Interviewer: The target is a methylated-DNA-[protein]-cysteine S-methyltransferase DNA binding domain-containing protein from Planctomycetota.

Target sequence: MASTRAAEVAEVLWELKRAGKVATYTAIARRAGFSAGANGRAMKACLKTIRRDWPHLQWWRAISDDKTVKAGGEQEGHLKEIGIEPSGDPQDGRASLIVEDEAVMNWEAAEETEAAELG

Starting nanobody, numbered sequentially along the chain: QVQLVESGGGLVQPGGSLRLSCAASRSLSSSTILGWYRQAPGKERESVASHLEGDPDYYADSVKGRFTISRDNAKNTVYLQMNSLKPEDTAVYYCTTLRIPLREVSWGQGTQVTVSS

Predicted starting complex, target first:
């Protein structure tokens, strides 16, 4: 069953998709009005539902707070396509990501751009 | 709330074609995800095809190359063209929409497709 949280995360992922950006679990959960939970558990549950039901919403733009991904996994592949590269050798099957500030969603800057376009 | 009404289902022989239509009660924005799902007796519902303006269309592996999703904005209608039909395609087909940012999900009542000799 899709939760209210999954619906709110879907809206945040839509914002990320339109902006071409990524965001951490904590940042997405804060934007969606809840806590990501221990080790991102609540967010992972939402992303599982979204990945299954809504393939056009790019679940992989939600990255773990430690900015790692499963090495060789689907998420890593998607992130590479938008210029977010792993760094160094994988540790315990996970690759660390090089996440430039420009790749990270900034809701304050996005709101300023929307206001200017309305002007 | 968008109302969705499916039509075009029926009985068809293997190898045949059908076009399903889904009439929407109002215009559908370019940010609306349009989808077709199906459910056969005793099986879980599965996504068959989906469309979002600006994205490549999604198709389940079992229907790739045989089914095509499309939309006609002037008629507020979503289509599923089904070619080279197989008995395994027998199911109730449902039209869906997901409108973001309003988080509005709509489903039709379904149309039966039966592929049998």
């Amino acid at each position: 069953m899709a939760s209210t949280r999954a619906a709110e995360v879907a809206e945040v992922l839509w914002e990320l998709k339109r902006a071409g950006k990524v965001a951490t679990y904590t940042a997405i959960a804060r934007r969606a009005g809840f806590s990501a939970g221990a080790n991102g558990r609540a967010m992972k549950a939402c992303l599982k539902t979204i990945r299954r039901d809504w393939p056009h919403l790019q679940w992989w733009r939600a990255i773990s707070d430690d900015k790692t991904v499963k090495a060789g996994g689907e998420q890593e592949g998607h992130l590479k396509e938008i210029g977010i590269e792993p760094s160094g050798d994988p540790q315990d099957g996970r690759a660390s990501l090089i996440v430039e500030d420009e790749a990270v969603m900034n809701w304050e800057a996005a709101e300023e751009t929307e206001a200017a376009e309305l002007g | 709330q968008v109302q969705l009404v499916e039509s075009g289902g029926g009985l068809v022989q293997p190898g045949g074609s059908l076009r399903l239509s889904c009439a929407a009660s109002r215009s559908l924005s370019s940010s609306t995800i349009l989808g077709w799902y199906r459910q056969a007796p005793g099986k879980e519902r599965e996504s068959v095809a989906s469309h979002l303006e600006g994205d490549p269309d999604y198709y389940a592996d079992s229907v790739k190359g045989r089914f095509t999703i499309s939309r006609d904005n002037a008629k507020n209608t979503v289509y599923l063209q089904m070619n080279s039909l197989k008995p395994e395609d027998t199911a109730v087909y449902y039209c869906t929409t997901l409108r973001i940012p309003l988080r509005e999900v709509s489903w039709g009542q379904g149309t039966q497709v039966t592929v049998s000799s």

Designer: All the structures and binding effects here are computed from modelled interfaces, not measured.

Interviewer: The first design combines L52F and V105P. The binder's Leu52, in CDR2, packs against target Trp14 and His56, and its Val105, in CDR3, rests on target Trp54. What happens?

Designer: Predicted binding is reduced, and no reliable pose emerges. Proline may constrain the CDR3 backbone awkwardly, but either substitution could be responsible. The starting nanobody remains the template, the best design so far.

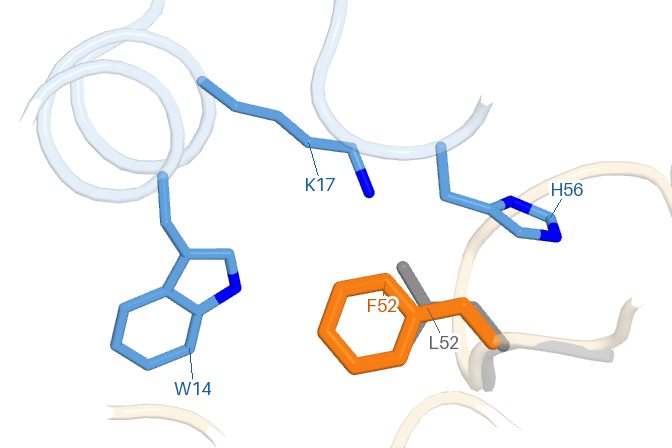
L52F beside target Trp14, Lys17 and His56, with the old side chain gray, the new one orange and target residues blue. Here and below, any dashes link polar atoms that lie close in one sampled model; the text goes by what most predictions agree on, which may be fewer bonds.

Interviewer: What about S50D with L98V? Ser50 in CDR2 hydrogen-bonds to target His56, and Leu98 in CDR3 lies against target Trp54.

Designer: The pair is predicted to diminish binding, and its placement is uncertain. Aspartate may be too costly to bury where the small, neutral serine fits, or valine may fall short of the tryptophan.

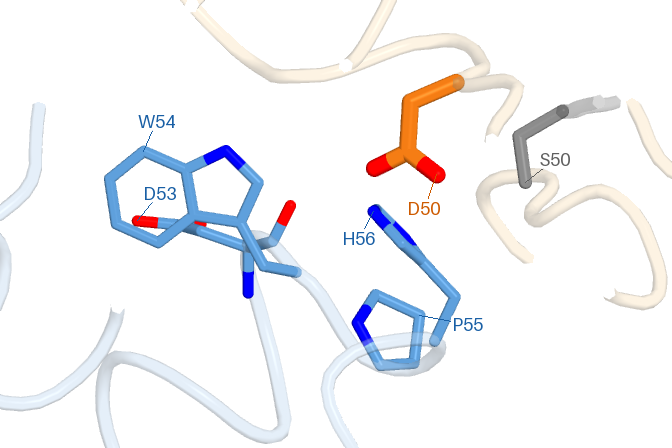
S50D with target Asp53, Trp54, Pro55 and His56.

Interviewer: Next is I33T alone. This CDR1 isoleucine packs against His56 and Leu57 in a target loop.

Designer: It comes out behind in the prediction, without a dependable pose. Threonine is also branched, but smaller and polar, so it probably covers that loop less well.

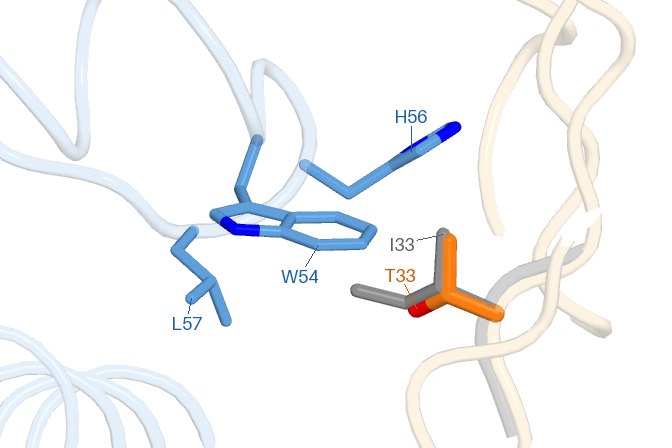
I33T laid onto the template's pose, with target Trp54, His56 and Leu57.

Interviewer: And P56E, L98P, P101L and L102M together? In the binder, Pro56 grazes target His56, Leu98 sits on target Trp54, and Pro101 and Leu102 just brush target Glu11.

Designer: That set is predicted to be harmful, and the model cannot place it with confidence. Removing two prolines and adding another could reshape CDR2 and CDR3, though no single substitution can be blamed.

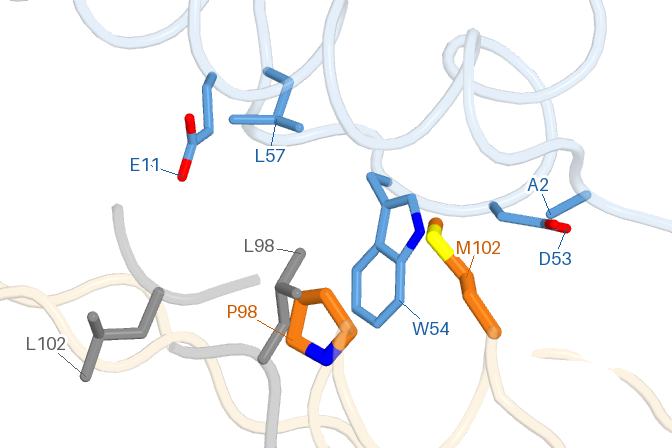
L102M and L98P laid onto the template's pose, with target Ala2, Glu11, Asp53, Trp54 and Leu57.

Interviewer: Now take L52F, L98F, P101D and V105G. Leu52 contacts target Trp14 and His56, Leu98 and Val105 share target Trp54, and Pro101 skims target Glu11.

Designer: Predicted binding is improved, and this becomes the template. Phe52 keeps both partners and makes a backbone hydrogen bond to His56. Phe98 reaches beyond Trp54 to Ala7 and Ala10 on a target helix. Asp101 only grazes Glu11 and Trp14, while Gly105 has no consistent partner. The aromatic rings may cover more nonpolar surface, but the credit cannot be divided. Phe52 is evidently tolerated here, which casts suspicion on Pro105 in the first design.

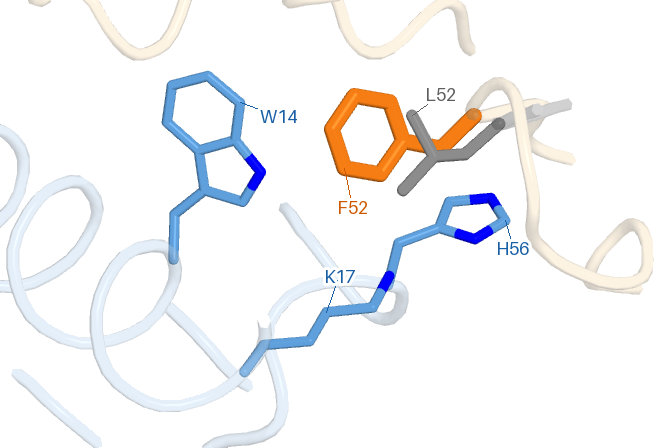
L52F with target Trp14, Lys17 and His56.

Interviewer: How does that template take Y58L and I100W? Its Tyr58 lies on target Pro55, and its Ile100 on target Glu11 and Trp14.

Designer: It falls far behind in the prediction, with no trustworthy pose, so neither is kept. Tryptophan may be too bulky beside the helix, and leucine gives up the flat ring that suits packing against a proline.

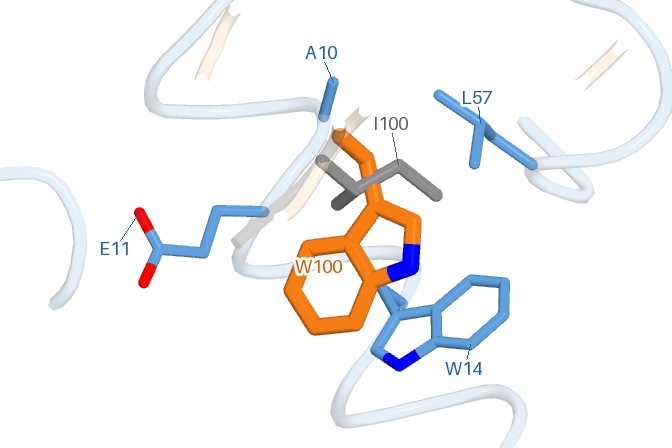
I100W with target Ala10, Glu11, Trp14 and Leu57.

Interviewer: What does S31D do? Ser31 in CDR1 sits against target Trp14.

Designer: It is predicted to diminish binding. Asp31 hardly reaches the tryptophan. Elsewhere, binder Ile33 loses contact with target Trp54 and binder Ile100 with target Glu11, although framework Arg45 now meets target Arg52. A carboxylate is probably a poor neighbor for the indole ring and may shift the binder.

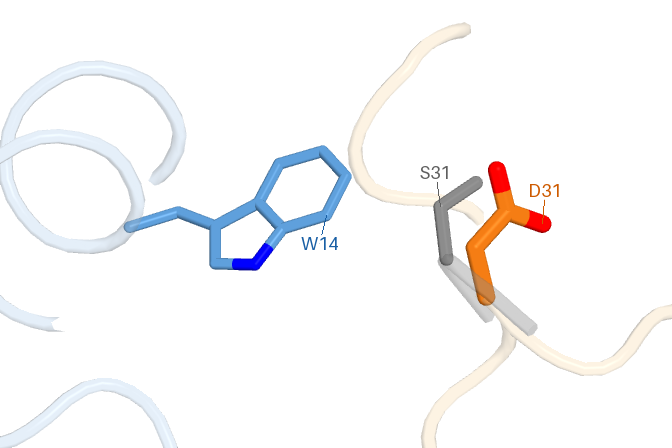
S31D beside target Trp14.

Interviewer: Then comes G105E, where the binder's glycine makes no lasting contact.

Designer: This is predicted to boost binding, and it joins the template. Glu105 hydrogen-bonds to the backbone of target Ala2. It also sits near the negative charge of target Asp53, but the new bond, or a less flexible backbone, may outweigh that repulsion.

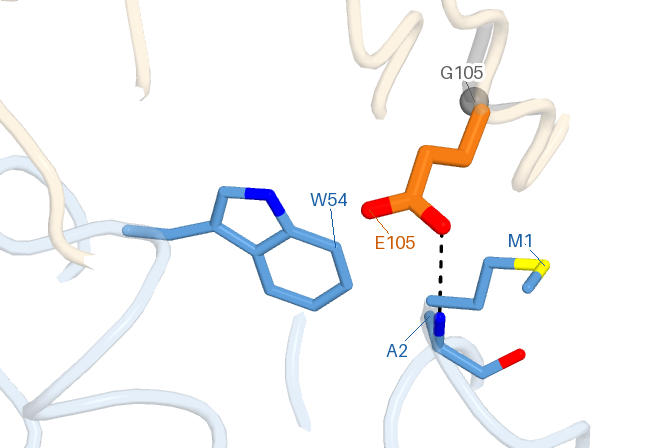
G105E with target Met1, Ala2 and Trp54.

Interviewer: Suppose F98L and E105I follow. Phe98 covers target Ala7, Ala10 and Trp54, and Glu105 has that bond to Ala2, with Asp53 nearby.

Designer: The pair comes out ahead in the prediction, and both are carried forward. Leu98 packs only against Trp54, while Ile105 contacts Ala7 and Trp54. Binder Arg103 loses a salt bridge to target Glu8. Sharing the nonpolar patch between aliphatic side chains, with the repulsion gone, may compensate. Either way, position 98 does not need a ring.

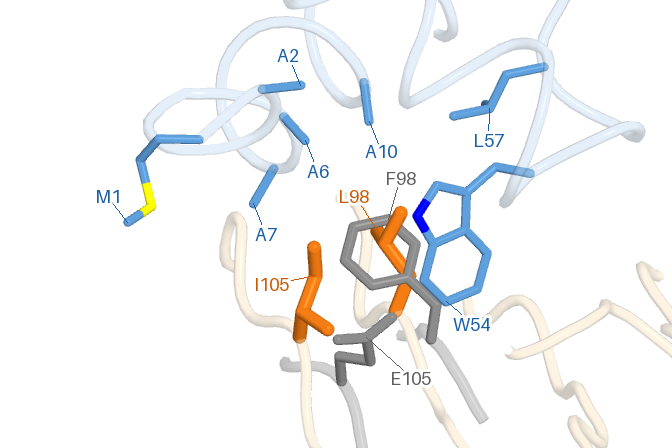
F98L and E105I with target Met1, Ala2, Ala6, Ala7, Ala10, Trp54 and Leu57.

Interviewer: What about D57E and Y58F in CDR2? Asp57 lightly touches target His56, and Tyr58 packs against target Pro55.

Designer: Predicted binding is essentially unchanged, so the template stays. Glu57 finds no stable partner, and Phe58 still lies on Pro55. That suggests the tyrosine's hydroxyl matters little as long as the ring remains.

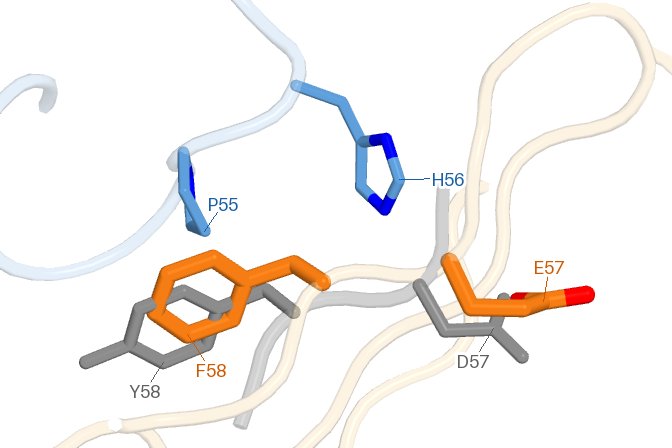
Y58F and D57E with target Pro55 and His56.

Interviewer: And D57V with E104F? The binder's Asp57 only brushes target His56, and its Glu104 does the same to target Ala7.

Designer: Together they are predicted to be harmful. Val57 has no steady contact, and Phe104 still just grazes Ala7. The contacts explain little, though both substitutions put hydrophobic groups at the rim without gaining any packing.

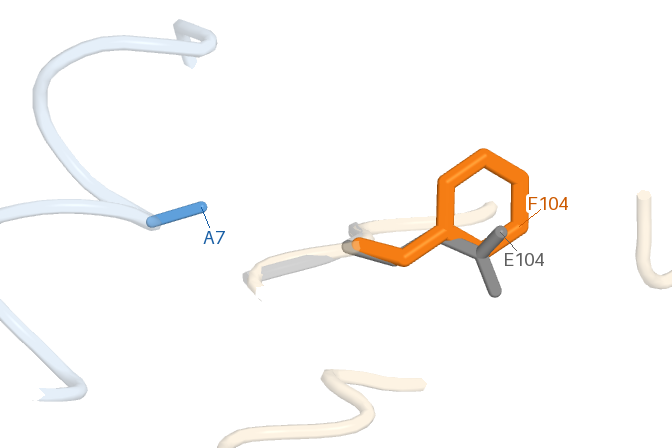
E104F beside target Ala7.

Interviewer: Consider I33G, F52W, T97Y and R103K. Ile33 contacts target Trp54, His56 and Leu57, Phe52 contacts target Trp14 and His56, and Thr97 skims Trp54. Arg103 lies along target Ala7, Glu8 and Glu11, forming a salt bridge with Glu11.

Designer: Predicted binding is sharply reduced, and no convincing pose is found. Glycine removes a central side chain, the larger rings may crowd their surroundings, and lysine keeps the charge but lacks arginine's broad guanidinium group. Their effects cannot be separated.

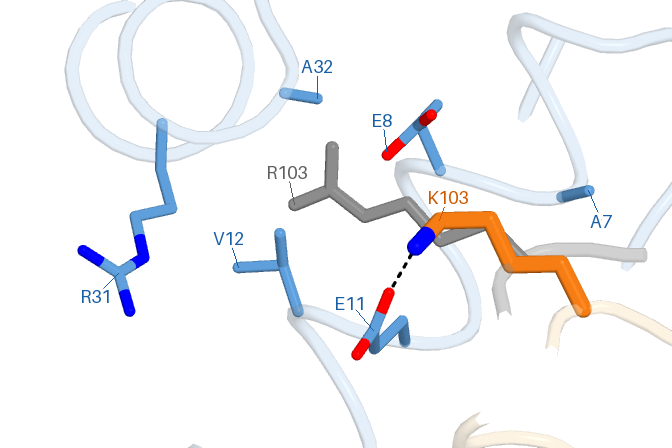
R103K with target Ala7, Glu8, Glu11, Val12, Arg31 and Ala32.

Interviewer: How does I33T alone fare on the current template, where Ile33 touches target Trp54 as well as His56 and Leu57?

Designer: It is predicted to be very harmful, again leaving the pose uncertain. Having lost ground on two templates, threonine seems unable to supply the nonpolar bulk this loop favors.

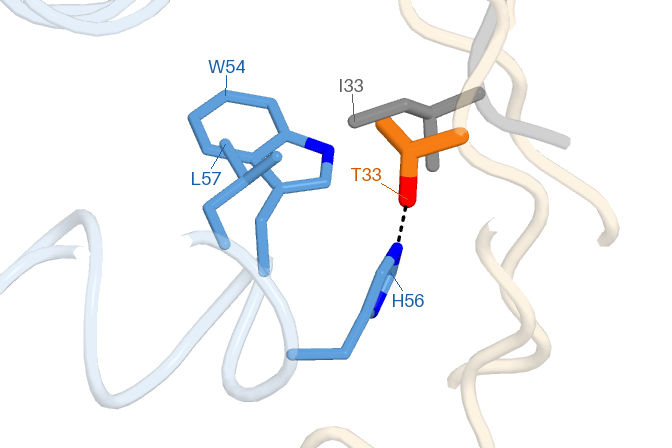
I33T with target Trp54, His56 and Leu57.

Interviewer: Another design has S50L, I100R, D101V and I105L. Ser50 hydrogen-bonds to target His56. Ile100 packs against target Glu11 and Trp14, which Asp101 only grazes, and Ile105 rests on target Ala7 and Trp54.

Designer: It comes out far behind in the prediction and cannot be placed reliably. Leucine at 50 has no hydroxyl to offer His56, and arginine at 100 brings a long, charged side chain into a largely nonpolar spot. Both are plausible causes, but the other substitutions could contribute.

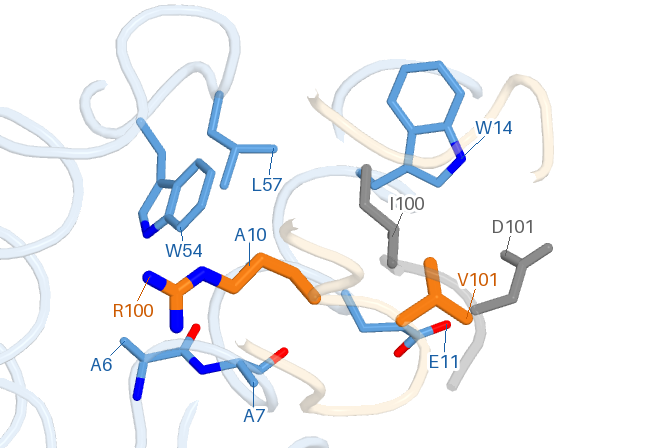
I100R and D101V laid onto the template's pose, with target Ala6, Ala7, Ala10, Glu11, Trp14, Trp54 and Leu57.

Interviewer: What about I100L with I105E? Again, Ile100 sits on target Glu11 and Trp14, and Ile105 on target Ala7 and Trp54.

Designer: These are predicted to boost binding, and they form the new template. Leu100 packs against Ala10, Trp14 and Leu57, spanning the target's helix and loop. Glu105 lies against Trp54, though near Asp53 again, and framework Ser47 gains contact with target Pro55. Leucine's branching may fit that hollow better than isoleucine's. Since the opposite swap at 105 was also part of a predicted gain, I would not rank glutamate above isoleucine there.

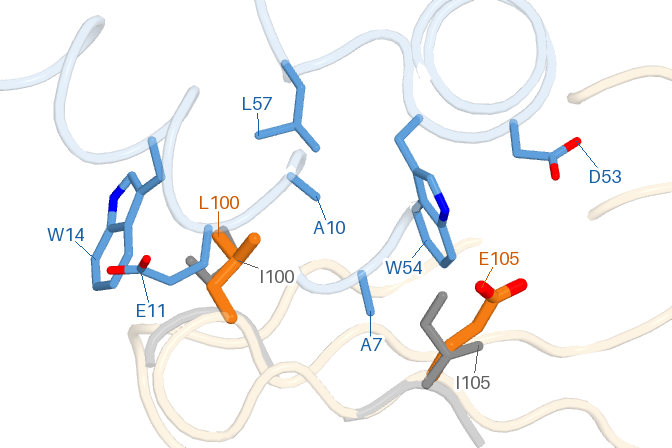
I100L and I105E with target Ala7, Ala10, Glu11, Trp14, Asp53, Trp54 and Leu57.

Interviewer: Now S31D with D55E. Ser31 contacts target Trp14, while Asp55 in CDR2 forms a salt bridge with target Lys17 and a hydrogen bond to target His56.

Designer: Predicted binding is reduced. Asp31 stays against Trp14 and Glu55 keeps the salt bridge, but the bond from position 55 to His56 disappears, as does a backbone bond from binder His51 to that histidine. Glutamate may be too long to serve both partners, although S31D was unfavorable alone and could account for the loss.

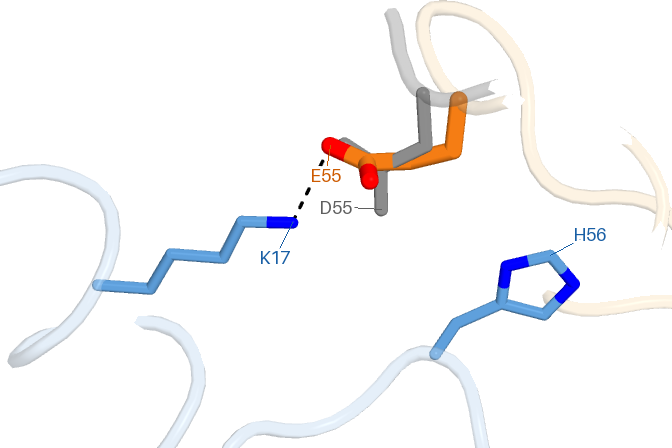
D55E with target Lys17 and His56.

Interviewer: And D101P, restoring the starting residue? The binder's Asp101 makes only glancing contact with target Trp14.

Designer: It is predicted to diminish binding greatly, with no reliable pose. So slight a contact does not explain this. Aspartate may support a CDR3 shape that positions Leu100 and Arg103, and that proline cannot maintain in this template.

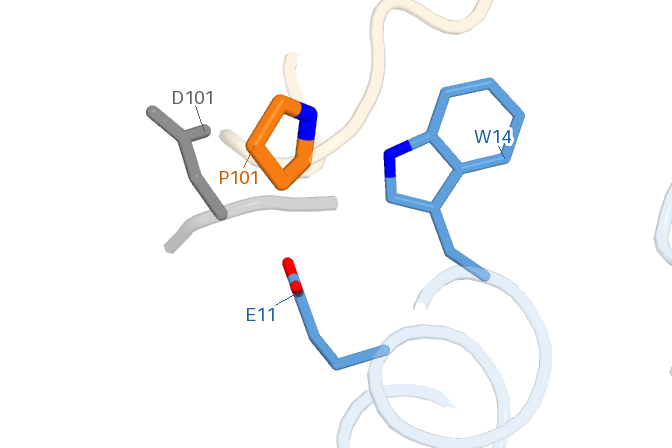
D101P with target Glu11 and Trp14.

Interviewer: Which design is best overall?

Designer: The template made with I100L and I105E. Relative to the start it carries L52F, I100L, P101D and V105E, and its predicted binding is greatly improved, although confidence in the modelled interface is only moderate.

Its sequence is: QVQLVESGGGLVQPGGSLRLSCAASRSLSSSTILGWYRQAPGKERESVASHFEGDPDYYADSVKGRFTISRDNAKNTVYLQMNSLKPEDTAVYYCTTLRLDLREESWGQGTQVTVSS

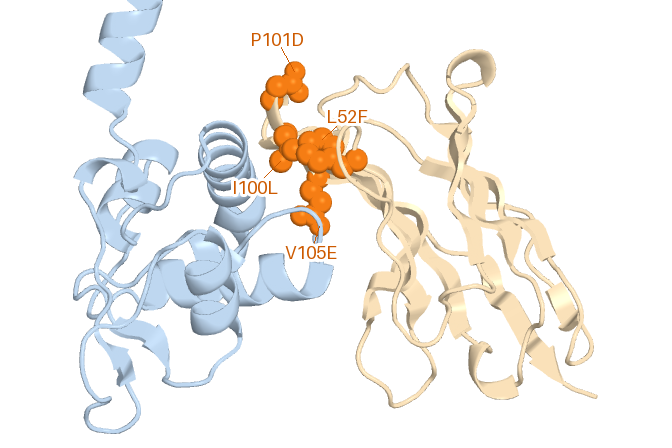
The whole final complex, with the target pale blue, the binder pale orange and side chains that differ from the start as orange spheres.

Interviewer: So what does this target want from a binder?

Designer: The predictions favor nonpolar coverage of target Trp14 and the loop from Trp54 to Leu57. On the binder, that means isoleucine at 33, phenylalanine at 52, leucine at 100, leucine or phenylalanine at 98, and an aromatic ring at 58 against target Pro55.

Polar contacts surround that core. Binder Ser50 and Asp55 hydrogen-bond to target His56, Asp55 also pairs with target Lys17, binder Arg103 pairs with target Glu11, and framework Tyr37 bonds to target Arg52 and Asp53. The predictions also favor a small, neutral serine at 31 and aspartate at 101, while 105 accommodates glutamate or isoleucine.

They argue most directly against threonine at 33, aspartate at 31 and proline at 101 in the final design. With less certainty, because these came in combinations, they disfavor replacing Ser50, putting tryptophan or arginine at 100, placing proline at 98 or 105, and adding hydrophobic side chains at the rim.